# A nanobody on the strand face of a MaoC family dehydratase

An arginine on an exposed strand marked this site on the target, a MaoC family dehydratase from Haloarculaceae. In the starting nanobody (VHH), side chains or backbone from all three CDR loops and the framework gathered around it.

Target sequence: MESTGLDDNRINVGDRVTFSKTVSERDVKRFATASGDTNRLHLDEEYASQTRFGRRIVHGTLVCGLISAALARLPGVTIYLSQDLSFLKPAEVDDRLTAVCEVATDLGRNKYQLTTDVLDEDGDRLIEGQAAVLIDETPESGRVMVETLADS

Starting nanobody: QVQLVESGGGLVQAGGSLRLSCAASGNISDIGLWGWYRQTPGSQRELVATIFRSKYKDAGNTNYVDSVKGRFTISGDNAKNTVYLQMSSLKPEDTAVYYCNLIQVRDGDEEDEEYWGQGTQVTVSS

The two are predicted to dock like this:
Amino acid sequence: MESTGLDDNRINVGDRVTFSKTVSERDVKRFATASGDTNRLHLDEEYASQTRFGRRIVHGTLVCGLISAALARLPGVTIYLSQDLSFLKPAEVDDRLTAVCEVATDLGRNKYQLTTDVLDEDGDRLIEGQAAVLIDETPESGRVMVETLADS
Amino acid sequence: QVQLVESGGGLVQAGGSLRLSCAASGNISDIGLWGWYRQTPGSQRELVATIFRSKYKDAGNTNYVDSVKGRFTISGDNAKNTVYLQMSSLKPEDTAVYYCNLIQVRDGDEEDEEYWGQGTQVTVSS
């Protein structure tokens, strides 16, 4: 299907992964339940209409989840080490958002630093940031490395 | 499904200019992440410039590798499904095969589709 060039199993500076999603009212309600962040700003249209935003907005941390989804598309097992980010613009319910993550630095020993942006359909950045990840090999039989981590 | 065709390469003197074009044909998604990469023999492919494009705007978020900032400009034309790389103040170290890349951004669990052109040679003589 898709190819990144000469070596499909290797991560190179300049490689990109994306994840796009229309964030629905149902998604917001599910996230509120799962996270415990039931702020009326996200859930109650009448309440939100009286705020500076004028309408409901998506949890900033739900929007960040798209970054995690994009990073998981790197080849191998993505271990999320750190994240630095700024929120630049709120997302509204039903916005289609795209996380774009670009490998900026090969840190050695299978660690990489990526830029991590989230953009709306107009190309405006809602989030800018950077992440560090560790990429482990995909388990052959699904037993060795994952079981060891779970025991610790 | 999608084919990308680069054009506009060639031989140019240092300090000169070229405009590369990448035309896409086929079923183009509403959102695409376009890029220009370049490669010399024996080296890894280098990202040069990117543009995030949607069917709603011709202008989009752009990024450049440091070595080309101020000299190269990436832009697009949604009506033609085409992106451009305007290259000015060219240097011998810009000599490479330039490849167009398109990531067709899909929603949710659908896998993104990535396409590459065949490349266009740019040679900058000193």
């Amino acid at each position: 299907m898709e190819s990144t060039g000469l070596d499909d199993n290797r991560i190179n500076v300049g490689d990109r992964v994306t994840f796009s999603k229309t964030v629905s009212e149902r998604d917001v309600k599910r996230f509120a339940t799962a996270s415990g962040d039931t702020n009326r700003l996200h859930l109650d249209e009448e309440y939100a209409s009286q705020t500076r935003f004028g309408r409901r907005i998506v949890h900033g941390t739900l929007v960040c989840g798209l970054i995690s989804a994009a990073l998981a598309r790197l080849p191998g097992v993505t271990i999320y080490l750190s994240q630095d980010l700024s929120f630049l613009k709120p997302a509204e319910v039903d916005d289609r958002l795209t996380a774009v993550c670009e490998v900026a630095t090969d840190l050695g020993r299978n660690k990489y630093q990526l830029t991590t942006d989230v953009l709306d359909e107009d190309g405006d950045r809602l989030i800018e940031g950077q992440a560090a990840v560790l990429i482990d090999e995909t388990p052959e039989s699904g037993r060795v490395m994952v079981e060891t981590l779970a025991d610790s | 499904q999608v084919q990308l065709v680069e054009s506009g390469g060639g031989l140019v003197q240092a300090g000169g200019s070229l405009r590369l074009s990448c035309a896409a044909s086929g079923n183009i998604s509403d959102i695409g992440l376009w890029g220009w990469y370049r490669q010399t023999p024996g080296s890894q492919r280098e990202l040069v410039a990117t543009i995030f494009r949607s069917k709603y705007k011709d202008a989009g978020n752009t990024n450049y590798v440091d070595s080309v900032k101020g000299r190269f400009t990436i832009s697009g034309d949604n009506a033609k499904n085409t992106v451009y790389l305007q290259m000015s103040s060219l240097k011998p170290e810009d000599t490479a095969v330039y490849y167009c890349n398109l990531i067709q951004v899909r929603d949710g669990d659908e896998e993104d589709e990535e396409y590459w052109g065949q490349g266009t040679q740019v040679t900058v003589s000193s």

That arginine was Arg16, with a helix bearing Arg73 and an acidic loop bearing Glu121 and Asp122 elsewhere in the site. Numbering runs sequentially along each chain, without an antibody scheme. All structures were predicted, and the effect of each change was judged from the modelled interface, never measured. Every variant carried two replacements and was compared with the parent, the best design up to that point.

## CDR3 beside the target's Arg73

The first variant changed Val105 to Asn and Asp112 to Leu, and predicted binding was much weaker. In the parent, these CDR3 residues had different jobs: Val105 packed against target Thr98, while Asp112 hydrogen-bonded to Thr18 and formed a salt bridge with Arg73. Leucine can make neither polar interaction, and asparagine is less suited to nonpolar packing. The variant had no reliable pose, so its contacts could not be read.

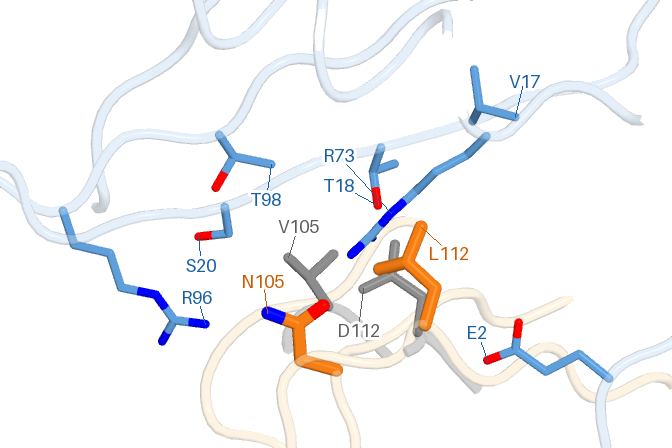
Val105 to Asn and Asp112 to Leu, overlaid on the parent's pose near target Thr18, Arg73 and Thr98, with old side chains gray, new ones orange and target residues blue. Only one of the repeated predictions is pictured each time, with dashes for its possible hydrogen bonds; the text follows the consensus of the predictions, so the two can differ.

Asp107 to Glu with Asp112 to Tyr also gave a far poorer predicted binder. Asp107 had hydrogen-bonded to the backbone of target Lys21. Glutamate keeps the charge but reaches farther, and tyrosine puts a large ring where a short polar group had met Thr18. Either might have spoiled the fit, and no dependable pose emerged.

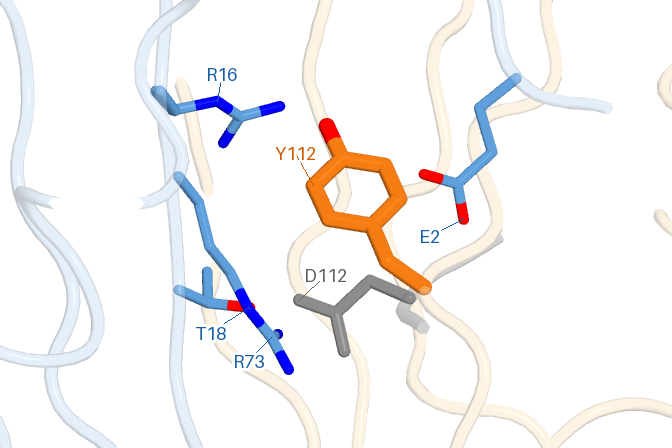
Asp112 to Tyr, overlaid on the parent's pose near target Thr18 and Arg73.

## The CDR loops across the strands

Tyr56 to Ser in CDR2, paired with Ile103 to Leu in CDR3, was predicted to diminish binding. Tyr56 had rested against target Glu121, whereas serine only grazed Glu121 and Asp122. Leu103 still lay against Arg16 and also reached Thr18. Binder Asn63 gained a hydrogen bond to Arg125, but Trp34 and Thr50 lost their contacts with Arg16, and Leu47 left Gly14, suggesting a looser fit on that strand.

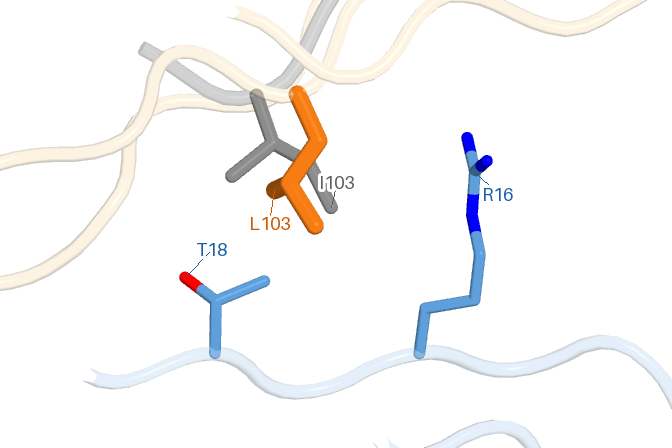
Ile103 to Leu beside target Arg16 and Thr18.

In CDR1, Asp30 to Gly and Gly35 to Pro were together predicted to be strongly deleterious. The original residues only brushed target Arg96 and Arg16, respectively, so lost contacts hardly explained the result, and the variant could not be placed with confidence. Proline restricts the backbone and may have disturbed neighboring Trp34, whose backbone hydrogen-bonded to Arg16.

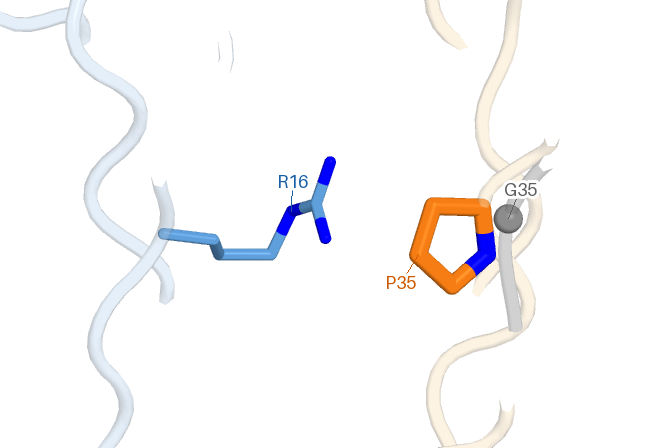
Gly35 to Pro near target Arg16.

With Asp107 to Asn and Asp112 to Arg, predicted binding was much weaker. Asparagine could in principle have kept the hydrogen bond to target Lys21, but arginine brought a long, positive side chain to a position facing Arg73. Repulsion or crowding was plausible, though no trustworthy pose was available to show it.

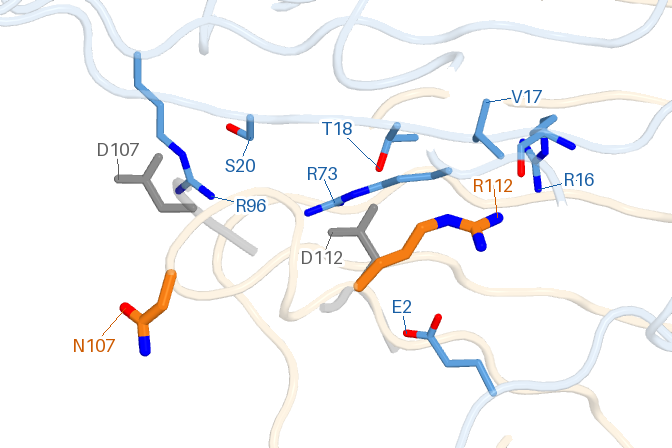
Asp107 to Asn and Asp112 to Arg, overlaid on the parent's pose near target Thr18, Ser20, Arg73 and Arg96.

Leu33 to Val in CDR1 and Phe52 to Val in CDR2 were predicted to diminish binding sharply. Leu33 had packed against target Arg16 and Val100, and Phe52 had covered Thr98, Val100, Leu119 and Gly123. Shortening both probably left this largely nonpolar patch underfilled, although the variant's placement was uncertain.

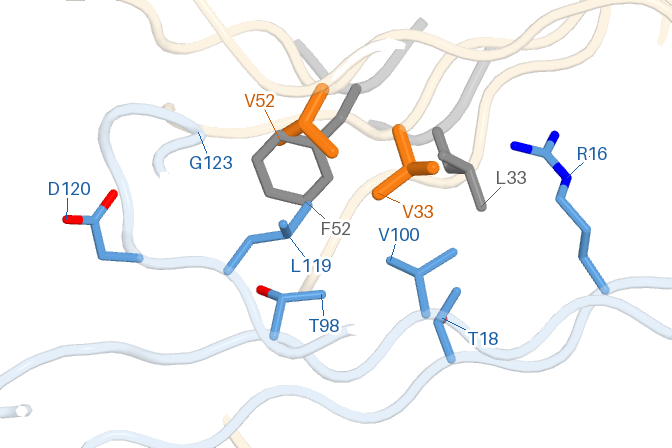
Leu33 to Val and Phe52 to Val near target Arg16, Thr98, Val100 and Leu119.

The variant with Thr50 to Ile in CDR2 and Gly108 to Phe in CDR3 was a much poorer predicted binder. Thr50 had lain against target Arg16, while the backbone of Gly108 hydrogen-bonded to the Ser20 backbone and to Arg73. Glycine permits such close approaches, which a phenyl ring might obstruct. Without a firm pose, the added bulk at position 50 remained equally suspect.

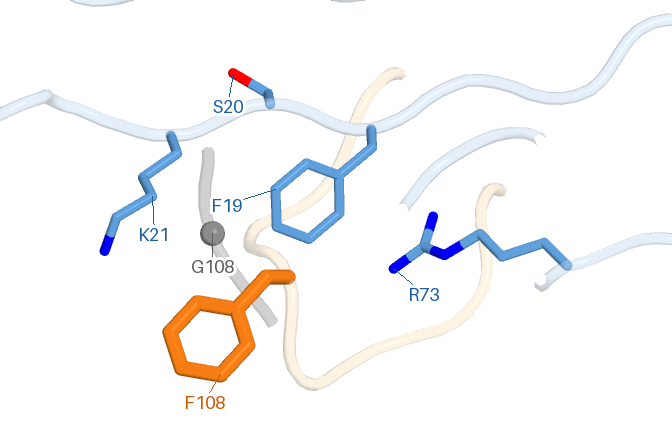
Gly108 to Phe near target Phe19, Ser20, Lys21 and Arg73.

Asp30 to Ala with Leu33 to Met made predicted binding far weaker. Asp30 had scarcely met the target, and methionine is hydrophobic like the leucine that touched target Arg16 and Val100. These contacts offered little explanation for so large a loss, and no convincing pose was found.

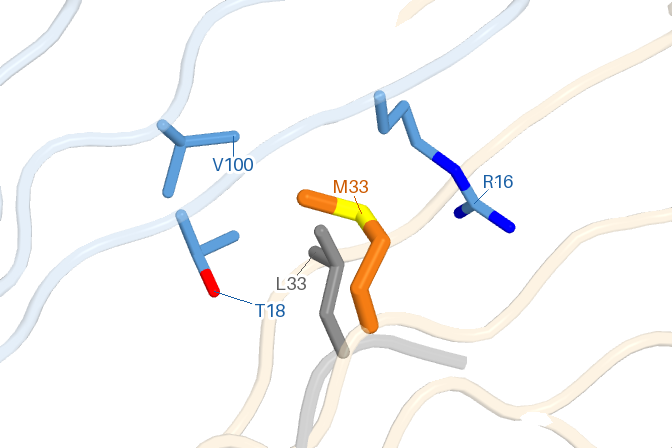
Leu33 to Met near target Arg16, Thr18 and Val100.

Combining Asp30 to Val with Asp112 to Ser was predicted to be highly deleterious. Serine is polar, but may have been too short to reproduce the hold of Asp112 on target Thr18 and Arg73. Again the pose was unresolved. Since every variant altering Asp30 had fared badly, a role for it in shaping CDR1 was also possible.

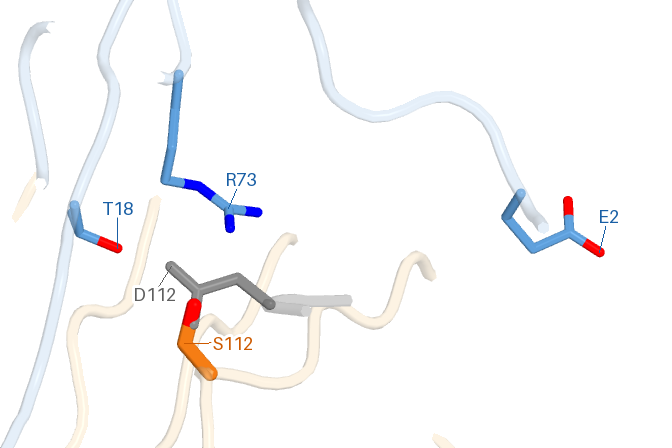
Asp112 to Ser near target Thr18 and Arg73.

Leu33 to Gln and Arg106 to Ser produced a far poorer predicted binder. In CDR3, Arg106 had only skimmed target Ser20 and Arg96, while glutamine put a polar amide where leucine had met Val100. The pose was unreliable, but the results with valine, methionine and glutamine together hinted that leucine's shape mattered at position 33.

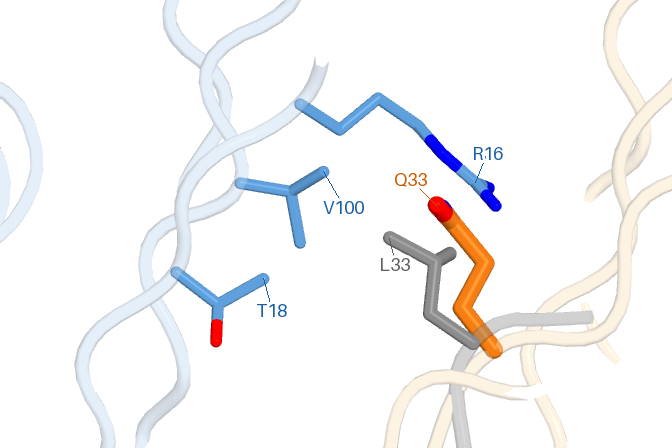
Leu33 to Gln, overlaid on the parent's pose near target Arg16, Thr18 and Val100.

## CDR3 along the target's Arg16 strand

Arg106 to Tyr and Glu114 to Tyr were predicted to boost binding, and this variant became the parent. Tyr106 stayed as marginal to the interface as the arginine. Glu114 had made no lasting contact, but Tyr114 packed against target Gly5 and hydrogen-bonded to the Arg16 backbone, making it the likelier contributor. Binder Tyr37 gained packing on Gly14, while Trp34 lost its bond to Arg16 and Phe52 moved off Val100.

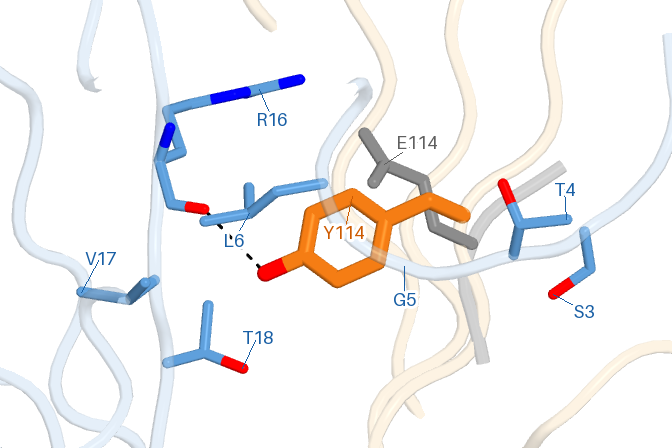
Glu114 to Tyr beside target Gly5, Leu6 and Arg16.

After Glu110 to Pro and Asp112 to Asn, predicted binding was stronger, and both replacements were carried forward. In the parent, Glu110 hardly reached target Arg73. Pro110 packed against Phe19 and Arg73, and its backbone hydrogen-bonded to Arg73. Asn112 gave up the salt bridge but lay against Thr18 and bonded to its backbone.

Binder Trp34 and Tyr37 regained hydrogen bonds to Arg16, and Val105 settled on Ser20, while Asp107 lost a salt bridge to Arg96 and Gly108 its bond to Arg73. Negative charge at position 112 was thus dispensable in this setting. Unlike leucine, tyrosine, arginine or serine, asparagine keeps aspartate's shape, which may have been what counted.

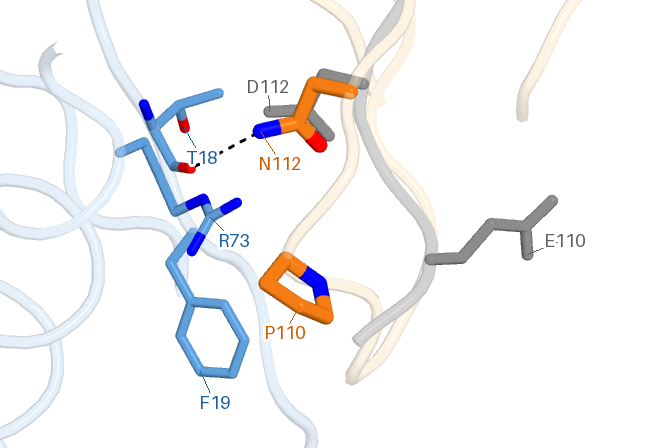
Glu110 to Pro and Asp112 to Asn beside target Thr18, Phe19 and Arg73.

## The acidic loop and its neighbors

Ile31 to Glu in CDR1 with Ser54 to Tyr in CDR2 was predicted to diminish binding greatly. Ile31 had packed against target Arg96 and Glu121. Glu31 gained a salt bridge to Arg96 and hydrogen bonds to Ser20 and Thr98, but sat close to the like charge of Glu121. Tyr54 packed against Glu121 without serine's hydrogen bond to its backbone.

Although binder Lys57 gained a salt bridge to Asp122, Tyr56 left Glu121, Phe52 left Gly123, and Leu33 shifted from Thr18 to Arg16. Repulsion and a displaced CDR2 may have outweighed the new polar contacts.

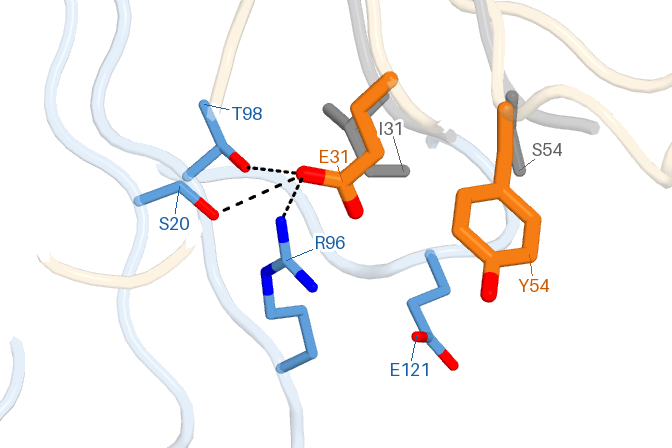
Ile31 to Glu and Ser54 to Tyr near target Ser20, Arg96, Thr98 and Glu121.

Tyr56 to Arg together with Glu111 to Tyr gave a better predicted binder, which became the parent. Arg56 preserved the packing against target Glu121 and added salt bridges to Glu121 and Asp122, offering reach and charge that serine had lacked. In CDR3, Tyr111 exchanged glutamate's salt bridge with Arg73 for packing against it, and Tyr37 lost its hydrogen bond to Arg16. Charge complementarity at the acidic loop plausibly helped, though neither replacement was tested alone.

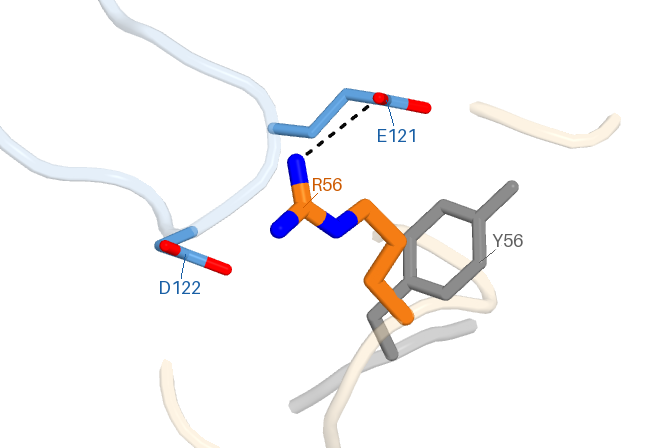
Tyr56 to Arg beside target Glu121 and Asp122.

Phe52 to Met and Tyr114 to Ser were predicted to be deleterious. Methionine kept contact with target Leu119 and Glu121 but lost the ring's reach to Thr98 and Gly123. Tyr114 had packed against Leu6 and bonded to the Arg16 backbone, whereas serine made no stable contact. New hydrogen bonds to Arg16 from Tyr37 and the Leu33 backbone apparently did not compensate.

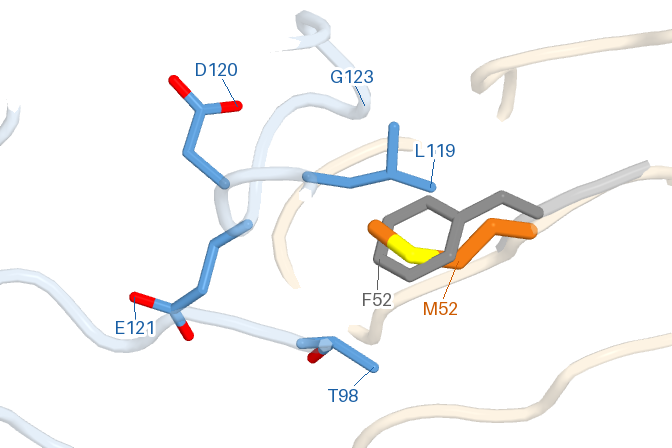
Phe52 to Met near target Thr98, Leu119, Glu121 and Gly123.

## The interface as a whole

The best design combined Tyr56 to Arg, Arg106 to Tyr, Glu110 to Pro, Glu111 to Tyr, Asp112 to Asn and Glu114 to Tyr. Its predicted binding was much stronger than the starting nanobody's, and its interface was modelled with confidence.

Final nanobody: QVQLVESGGGLVQAGGSLRLSCAASGNISDIGLWGWYRQTPGSQRELVATIFRSKRKDAGNTNYVDSVKGRFTISGDNAKNTVYLQMSSLKPEDTAVYYCNLIQVYDGDPYNEYYWGQGTQVTVSS

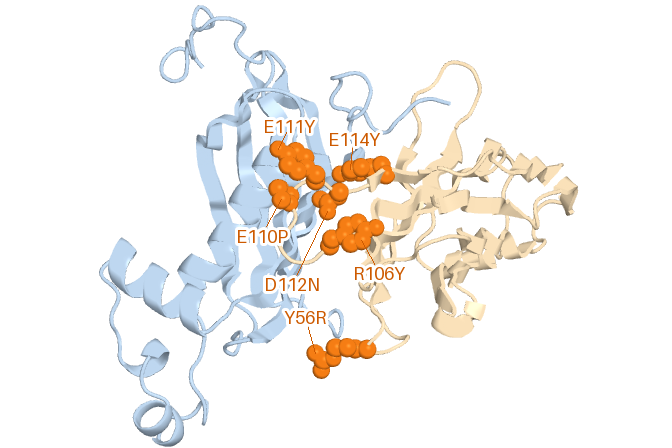
The final complex, with the target pale blue, the binder pale orange and side chains differing from the start as orange spheres.

The predictions favored enclosing target Arg16 with packing from binder Thr50 and Ile103 and hydrogen bonds from Asn101, the Trp34 backbone and Tyr114. They favored hydrophobic Leu33 and aromatic Phe52 over the patch around Val100 and Leu119. At the acidic loop, they preferred a long, positive side chain at binder position 56 and a small hydrogen-bonding one at 54. In CDR3, they favored glycine at 108 against target Ser20, proline and tyrosine at 110 and 111 against Arg73, and a short amide at 112 against Thr18.

Because replacements came in pairs, these preferences remained inferences. The predictions argued against shrinking the aromatics at 52 and 114, replacing Leu33, adding bulk at 108 or 112, disturbing the CDR1 backbone, or bringing negative charge near target Glu121.